# Tuning a nanobody against a putative pterin-4-alpha-carbinolamine dehydratase

The target was a putative pterin-4-alpha-carbinolamine dehydratase, and the binder was a 116-residue nanobody (VHH).

Target sequence: MKLSEENCRPIEKGERPLSGSEVQELSREVPGWAQRNAAIEREFSFKDFSEAMEFVNTVAGLAASEDHHPDISIMYNKVGLRLETHKIGGLSRNDFILAAKIDEMKAH

Starting design: QLQLVESGGGLVQAGGSMRLSCAASGTISKLIVGWHRQAPGKQRELVAKIMGGLTDYDDSVKGRFTISRDNTKNTVYLQMNSLKVEDTAVYYCAAIDLRGGRKDYWGQGTQVTVSS

Predicted starting complex, target first:
Amino acid sequence: MKLSEENCRPIEKGERPLSGSEVQELSREVPGWAQRNAAIEREFSFKDFSEAMEFVNTVAGLAASEDHHPDISIMYNKVGLRLETHKIGGLSRNDFILAAKIDEMKAH
Amino acid sequence: QLQLVESGGGLVQAGGSMRLSCAASGTISKLIVGWHRQAPGKQRELVAKIMGGLTDYDDSVKGRFTISRDNTKNTVYLQMNSLKVEDTAVYYCAAIDLRGGRKDYWGQGTQVTVSS
Repeated sequence: MKLSEENCRPIEKGERPLSGSEVQELSREVPGWAQRNAAIEREFSFKDFSEAMEFVNTVAGLAASEDHHPDISIMYNKVGLRLETHKIGGLSRNDFILAAKIDEMKAH
Repeated sequence: QLQLVESGGGLVQAGGSMRLSCAASGTISKLIVGWHRQAPGKQRELVAKIMGGLTDYDDSVKGRFTISRDNTKNTVYLQMNSLKVEDTAVYYCAAIDLRGGRKDYWGQGTQVTVSS
């Protein structure tokens, strides 16, 4: 099953973050996302601010529906997304599920 | 269950233009909606998609095709200009709802034939 076909699930306190090998395996399914410490990140570029904000609002709607949210940085026509699972101080499968769904929005 | 109905296909001479329509039975404003095509003996390929105001195109159609959306009519359009014989295919409208899992919806397709 593709990551983009999965649902994010509630994460309980005390659950362990994904291991380095688990992160490496899942990262292959979201190759545009780079590991940064305990997170994965991707920057998206747009024609102008209006398009960037359309993307941000679309991501926000998706995140709300999955109850899992990225950190979002907006720099004019560039949008940086950072995913981590704060409850466990690291990465969970949810971070990769949401990243894969976001990639479906801009697969090319 | 969302239903998608394509229209606007037909026969057109190379260099000509054609507009396809995809009418949805419900709200599409939060969906990824796209056009795919399948030429005889080939696999179905993505041509263009739109989500919100964001558009994305296959390289083979960039500058010639334009996807657009009218959310008040729940309709997505594909304007095809400078048509080539290799654009001949059945064109399918598809919608993807990524919220709470993934649900894919497909139309039945409309034939586009480009004659030289």

All structures were predicted, and every effect described here comes from a computed assessment of the interface, not a measurement. Numbering runs sequentially along each chain and follows no antibody scheme.

The starting design engaged the target mainly through CDR2 and CDR3. In CDR2, L54 lay against target F46, E51 and F55, and M51 against target T58 and M105. The G53 backbone hydrogen-bonded to target E54, and K49 to the backbone of target E104, a residue also touched by I32 of CDR1.

In CDR3, L98 rested on target K101 and E104, and R99 on target S65, while the loop's backbone hydrogen-bonded to target N7, E66 and K101. Binder R102 formed a salt bridge with target E104 and reached target S4 and E5, close to the like charge of target K2.

Each variant was compared with the reference, meaning the best design up to that point.

## 1. D97F

Computed binding went down sharply with D97F in CDR3. Binder D97 had no stable contact with the target, yet the variant could not be placed reliably, so no lost contact explains the drop. The aspartate may have supported the loop's shape in a way a bulky aromatic ring could not.

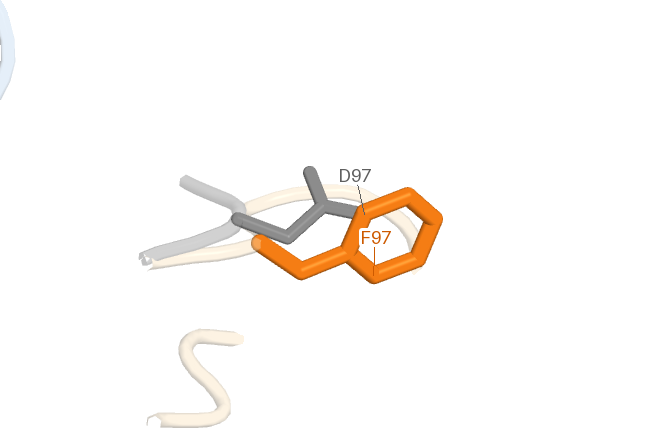
D97F overlaid on the earlier design's pose, with the old side chain gray and the new one orange; target residues, blue in close-ups, are too distant to appear. These views use one predicted model apiece and draw its polar contacts as dashes; the discussion ignores those that don't recur across predictions.

## 2. R99F

The CDR3 swap R99F was predicted to be neutral. Arginine had leaned on target S65, whereas phenylalanine lay against target G61 and L62, and binder L98 gained contact with target M105. However, CDR3 lost its backbone hydrogen bonds to target E66 and K101, and binder D104 approached the like charge of target E5. Better packing and poorer polar contacts plausibly cancelled out. The starting design remained the reference.

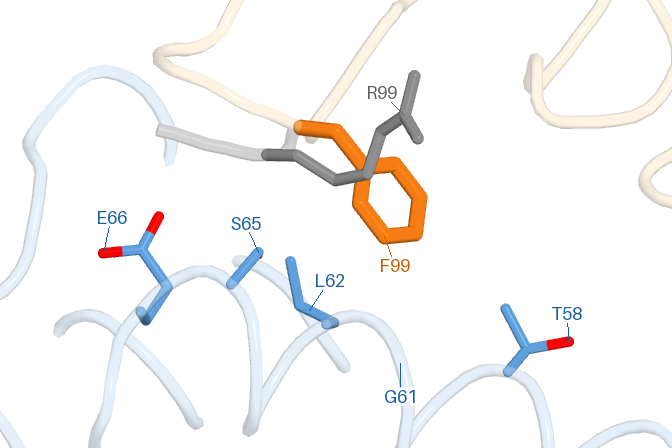
R99F beside target T58, G61, L62, S65 and E66.

## 3. G52R/G53S/L54I

With G52R/G53S/L54I in CDR2, computed binding went up. Binder R52 settled against target E54, which glycine had only grazed. S53 kept the backbone hydrogen bond to that glutamate and added one through its hydroxyl, a good partner for a carboxylate. I54 covered target F46, E51 and F55, as leucine had.

Elsewhere, binder M51 reached target F55, L98 reached target M105, and the G100 backbone bonded to target S65, while G101 lost its bond to target K101. The swaps came together, so this comparison could not apportion credit. All three were carried forward in the new reference.

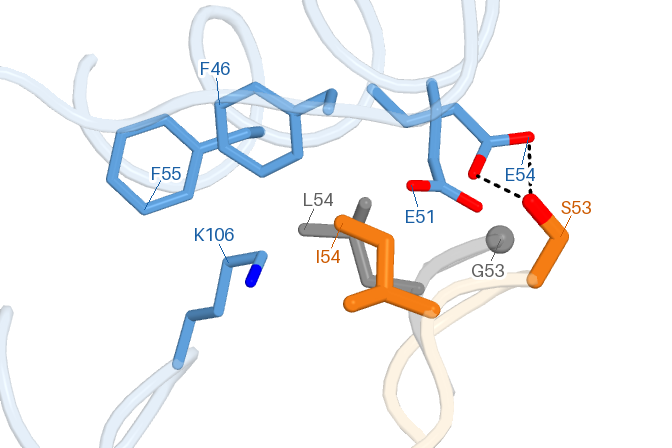
L54I and G53S with target F46, E51, E54, F55 and K106.

## 4. K49R/S53K/G100H

K49R/S53K/G100H, spanning CDR2 and CDR3, was predicted to be strongly deleterious. Each replaced residue had made hydrogen bonds: K49 to the backbone of target E104, S53 to target E54, and G100 through its backbone to target S65. No dependable binding mode emerged. Larger side chains may have crowded these sites, but no single swap could be blamed.

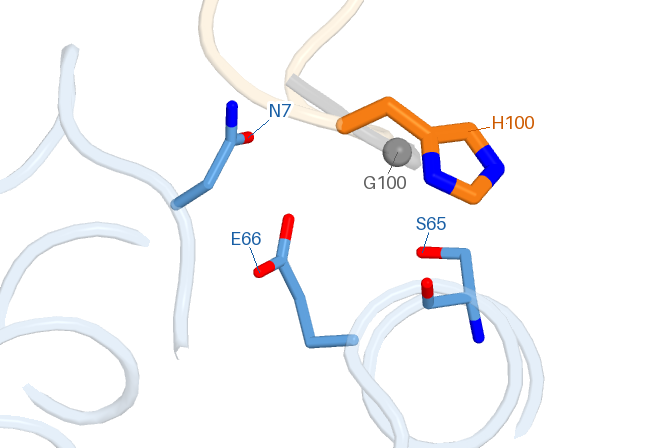
G100H near target N7, S65 and E66.

## 5. G100N

Computed binding held about level with G100N in CDR3. Asparagine kept the hydrogen bond that glycine had made to target S65. That bond used the binder's backbone, which probably explains why the position could accept an amide side chain without profiting from it. The swap was not kept.

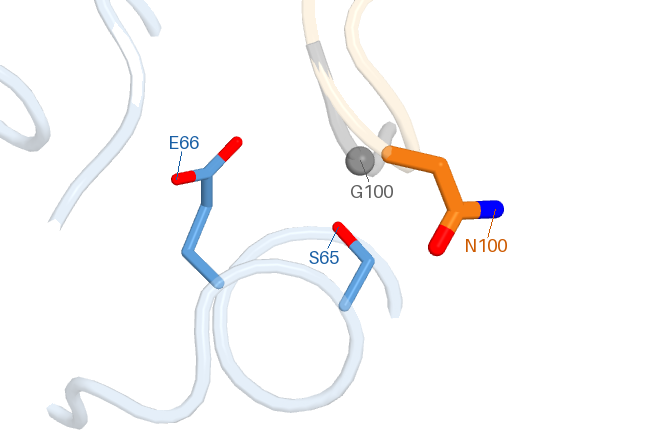
G100N next to target S65 and E66.

## 6. L98T

L98T in CDR3 sent computed binding steeply down. Leucine had nestled against target K101, E104 and M105, and the threonine variant had no trustworthy placement. Lysine and glutamate have nonpolar stems beneath their charged tips, and together with methionine these can form a hydrophobic seat. Threonine was probably too short and polar to fill it, and its branching close to the backbone may also have fitted poorly.

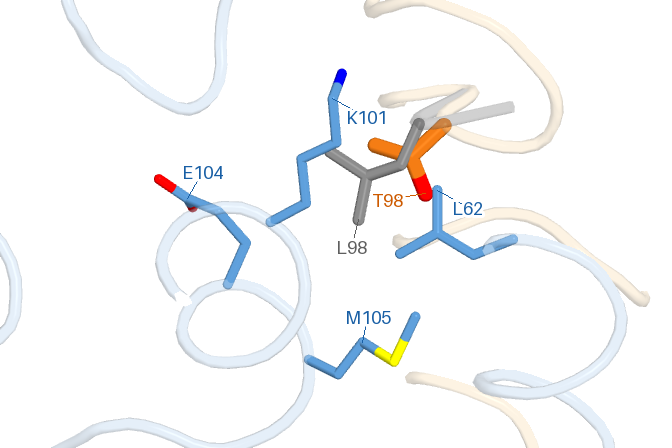
L98T overlaid on the earlier design's pose, with target L62, K101, E104 and M105.

## 7. D56F/R99Q/G100D

The combination D56F/R99Q/G100D was predicted to be highly deleterious. In CDR2, F56 lay against target A107 and H108, which aspartate had only skimmed. In CDR3, Q99 made glancing contact, as arginine had, and D100 lost the backbone bond to target S65, merely brushing target N7.

Binder I54 gained contact with target E54, but M51 left target F55 and L98 left target M105. The new packing apparently did not make up for these losses. Making CDR3 more negative near target E66 may also have hurt, though the swaps were not separated.

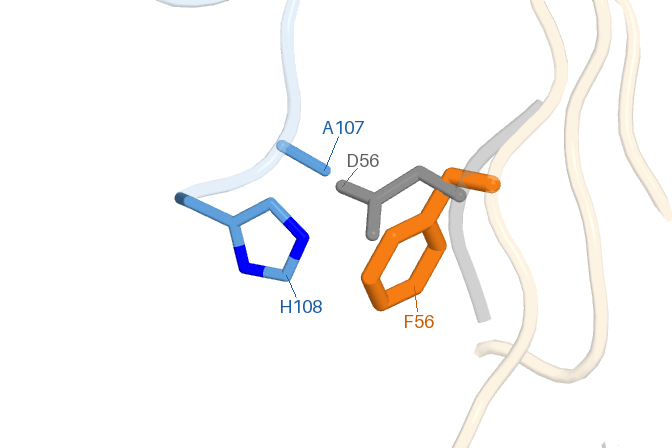
D56F with target A107 and H108.

## 8. R99F

R99F, now made alongside the altered CDR2, was predicted to be beneficial. Binder R99 had only brushed target L62 and S65, whereas the ring sat against target G61 and L62. A helical glycine leaves an open patch that suits a flat ring, and the adjacent leucine offers a hydrophobic edge. Binder D56 also gained contact with target K106, while M51 lost target F55 and G100 lost its bond to target S65.

The same swap had been neutral in variant 2. Here the loop gave up less backbone hydrogen bonding, which may explain the difference. This variant became the reference.

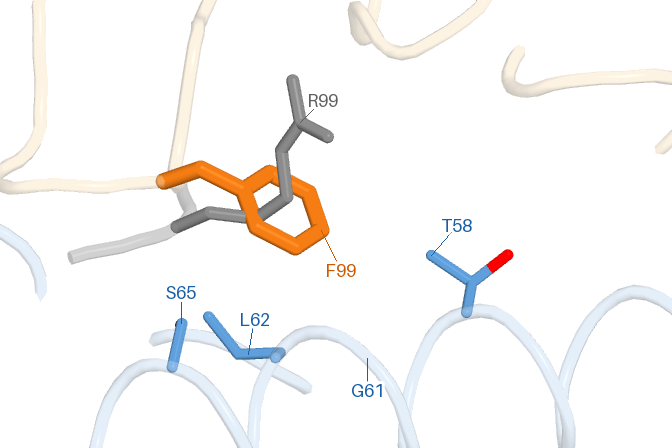
R99F against target T58, G61, L62 and S65.

## 9. L98I/F99R/R102K

Computed binding fell a long way with L98I/F99R/R102K in CDR3. In the reference, L98 had contacted target K101, E104 and M105, F99 had covered target G61 and L62, and R102 had linked target S4 and E104. The variant could not be positioned with confidence. Two swaps looked conservative, but isoleucine branches differently from leucine, and lysine lacks arginine's broad hydrogen-bonding head. Either could have compounded the removal of the ring.

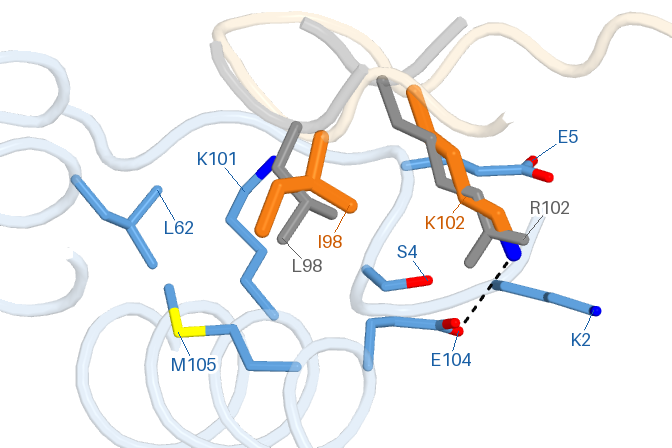
R102K and L98I among target K2, S4, E5, L62, K101, E104 and M105.

## 10. M51I

M51I in CDR2 was predicted to be deleterious. Isoleucine touched target T58 and M105, just as methionine had, but binder D56 no longer lay against target K106. A stiffer, branched side chain may have fitted less closely than flexible methionine and nudged the loop.

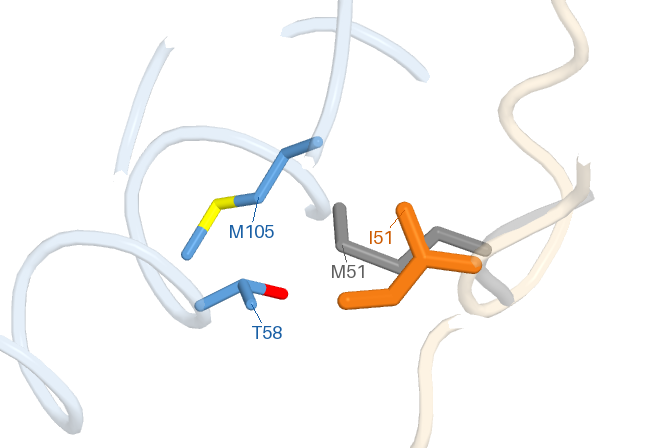
M51I with target T58 and M105.

## 11. L31Y

After the CDR1 swap L31Y, computed binding went down. Neither leucine nor tyrosine made a persistent target contact, although binder D56 again lost its packing against target K106. The effect was presumably indirect, and the contacts did not show how it arose.

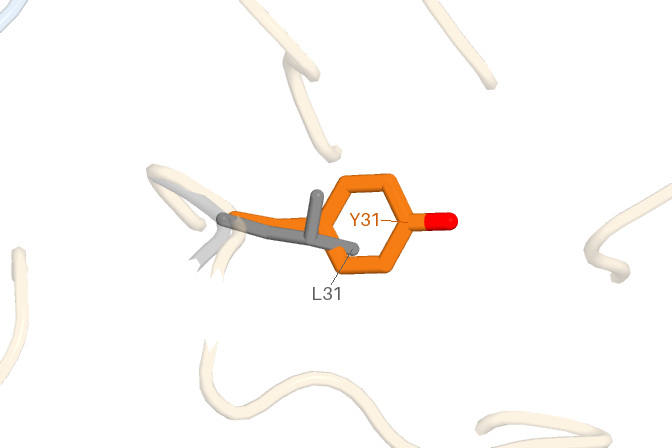
L31Y, with no target residue near enough to draw.

## 12. I54L

Restoring the starting residue with I54L drove computed binding far down. Both isomers contacted target F46, E51 and F55 from CDR2, but the reference's isoleucine also reached target K106. This single swap showed that isoleucine mattered in the current background. Because the two residues are similarly hydrophobic, shape was the likely cause.

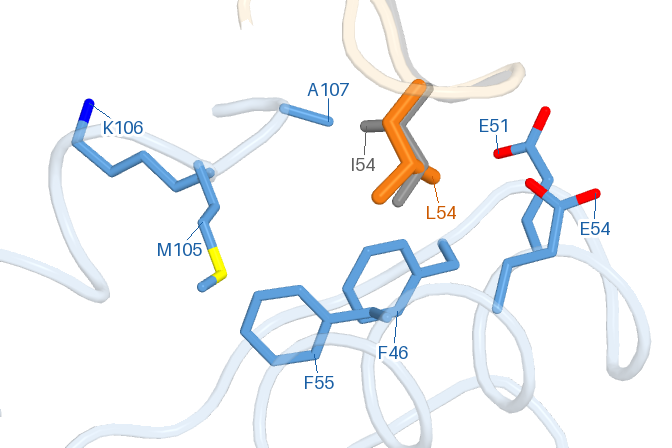
I54L surrounded by target F46, E51, E54, F55, M105, K106 and A107.

## 13. R102Q

A strongly deleterious effect was predicted for R102Q in CDR3. Glutamine still touched target S4, but lost the hydrogen bond to it, the contact with target E5 and the salt bridge with target E104. The like-charge pairing with target K2 disappeared, binder D104 formed a salt bridge with that lysine, and binder D56 reached target H108. These gains did not compensate, suggesting that arginine's charge and reach were worth more than the nearby repulsion cost.

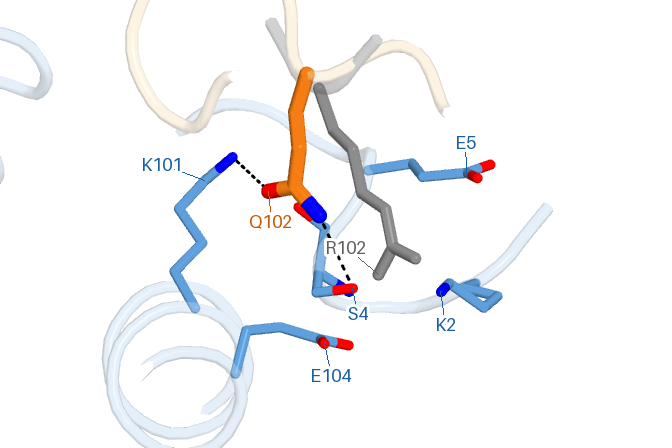
R102Q with target K2, S4, E5, K101 and E104.

## 14. D56G/L98R/R102Q

Computed binding dropped heavily for D56G/L98R/R102Q, and no credible complex was obtained. In CDR2, D56 had formed a salt bridge with target K106 and a hydrogen bond to the backbone of target A107, and glycine has no side chain to do either. In CDR3, L98R put a charge where leucine had met target K101, E104 and M105. R102Q had been very costly alone, so the share of the other swaps remained unknown.

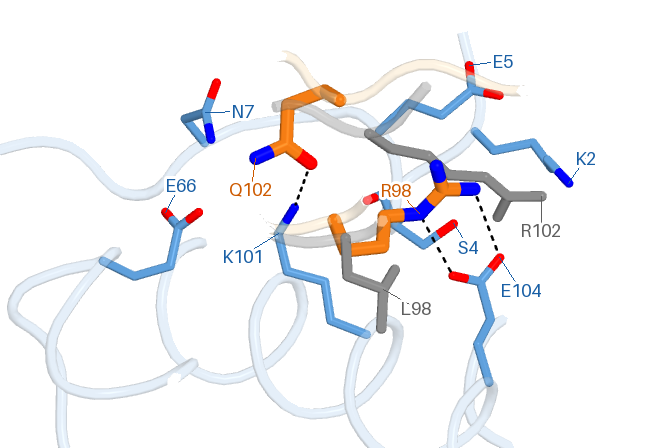
L98R and R102Q near target K2, S4, E5, N7, E66, K101 and E104.

## 15. F99Y

Adding a hydroxyl to the CDR3 ring with F99Y was predicted to be deleterious. Tyrosine lay on target G61 and L62 as phenylalanine had, so the contacts alone did not account for the decline. The hydroxyl may have been partly shielded from water without finding a hydrogen-bond partner.

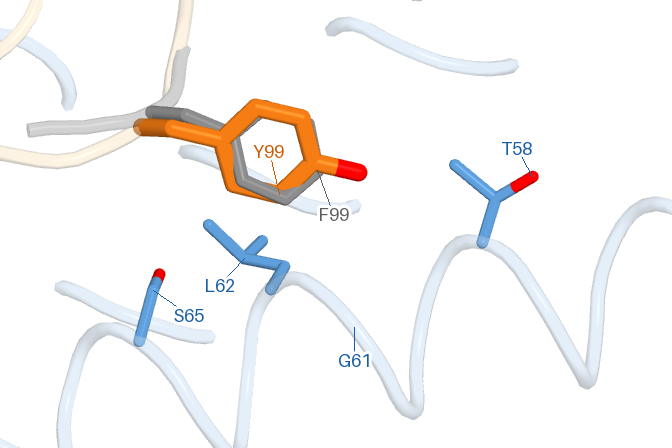
F99Y alongside target T58, G61, L62 and S65.

## 16. S53G/I54W/F99R

S53G/I54W/F99R brought computed binding down by a wide margin and left the binder's placement uncertain. The swaps removed the hydroxyl that had bonded to target E54, put a much larger residue at the site by target F46 and F55, and took the ring off target G61 and L62. Tryptophan may have overfilled a site already sensitive to shape, but its effect was not isolated.

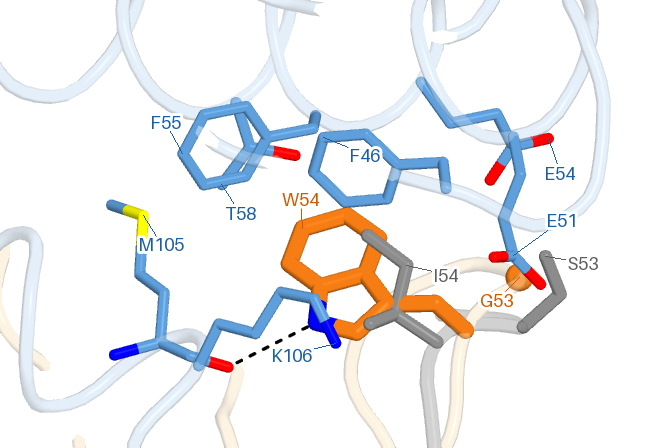
I54W and S53G with target F46, E51, E54, F55, T58, M105 and K106.

## 17. S29D

Computed binding went up with S29D in CDR1. Neither serine nor aspartate had a lasting contact with the target, so the contacts offered no explanation. A change in loop conformation or longer-range electrostatics was possible. The swap was carried forward.

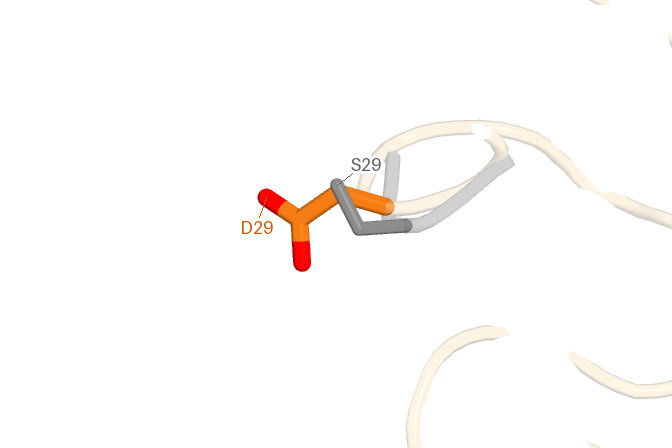
S29D, with no target residue within drawing range.

## The best design

The best design combined S29D/G52R/G53S/L54I/R99F. Its computed binding was far above that of the start, and its interface was predicted with moderate confidence.

Final sequence: QLQLVESGGGLVQAGGSMRLSCAASGTIDKLIVGWHRQAPGKQRELVAKIMRSITDYDDSVKGRFTISRDNTKNTVYLQMNSLKVEDTAVYYCAAIDLFGGRKDYWGQGTQVTVSS

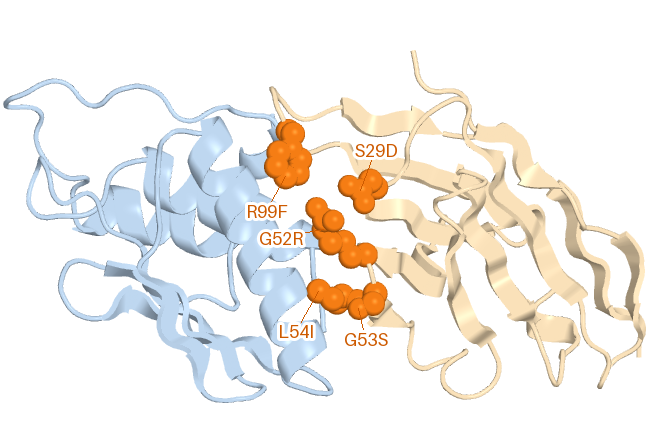
The whole final complex, with the target pale blue, the binder pale orange and the side chains that differ from the start as orange spheres.

## What this target wants from a binder

The predictions favored hydrophobic side chains of particular shapes. Binder position 54 did much better with isoleucine than leucine against target F46, E51, F55 and K106. Methionine was preferred to isoleucine at binder position 51, over target T58 and M105, and leucine to threonine at 98, over target K101, E104 and M105. Once CDR2 had changed, phenylalanine was the best residue tried at binder position 99, lying on target T58, G61 and L62.

Among polar contacts, the evidence was clearest for binder R102, which joined target S4 and E104. The favored design also had hydrogen bonds from K49 to the backbone of target E104, R52 to target T58 and S53 to target E54, plus a salt bridge from D56 to target K106, though none of these positions was varied alone. Away from direct contact, aspartate was favored at binder position 29.

The predictions argued against putting a short polar residue at binder position 98, trading R102 for glutamine, adding a hydroxyl to F99, or placing aromatic rings at the non-contacting positions 31 and 97. They also cautioned against treating similar hydrophobic residues as interchangeable on this surface.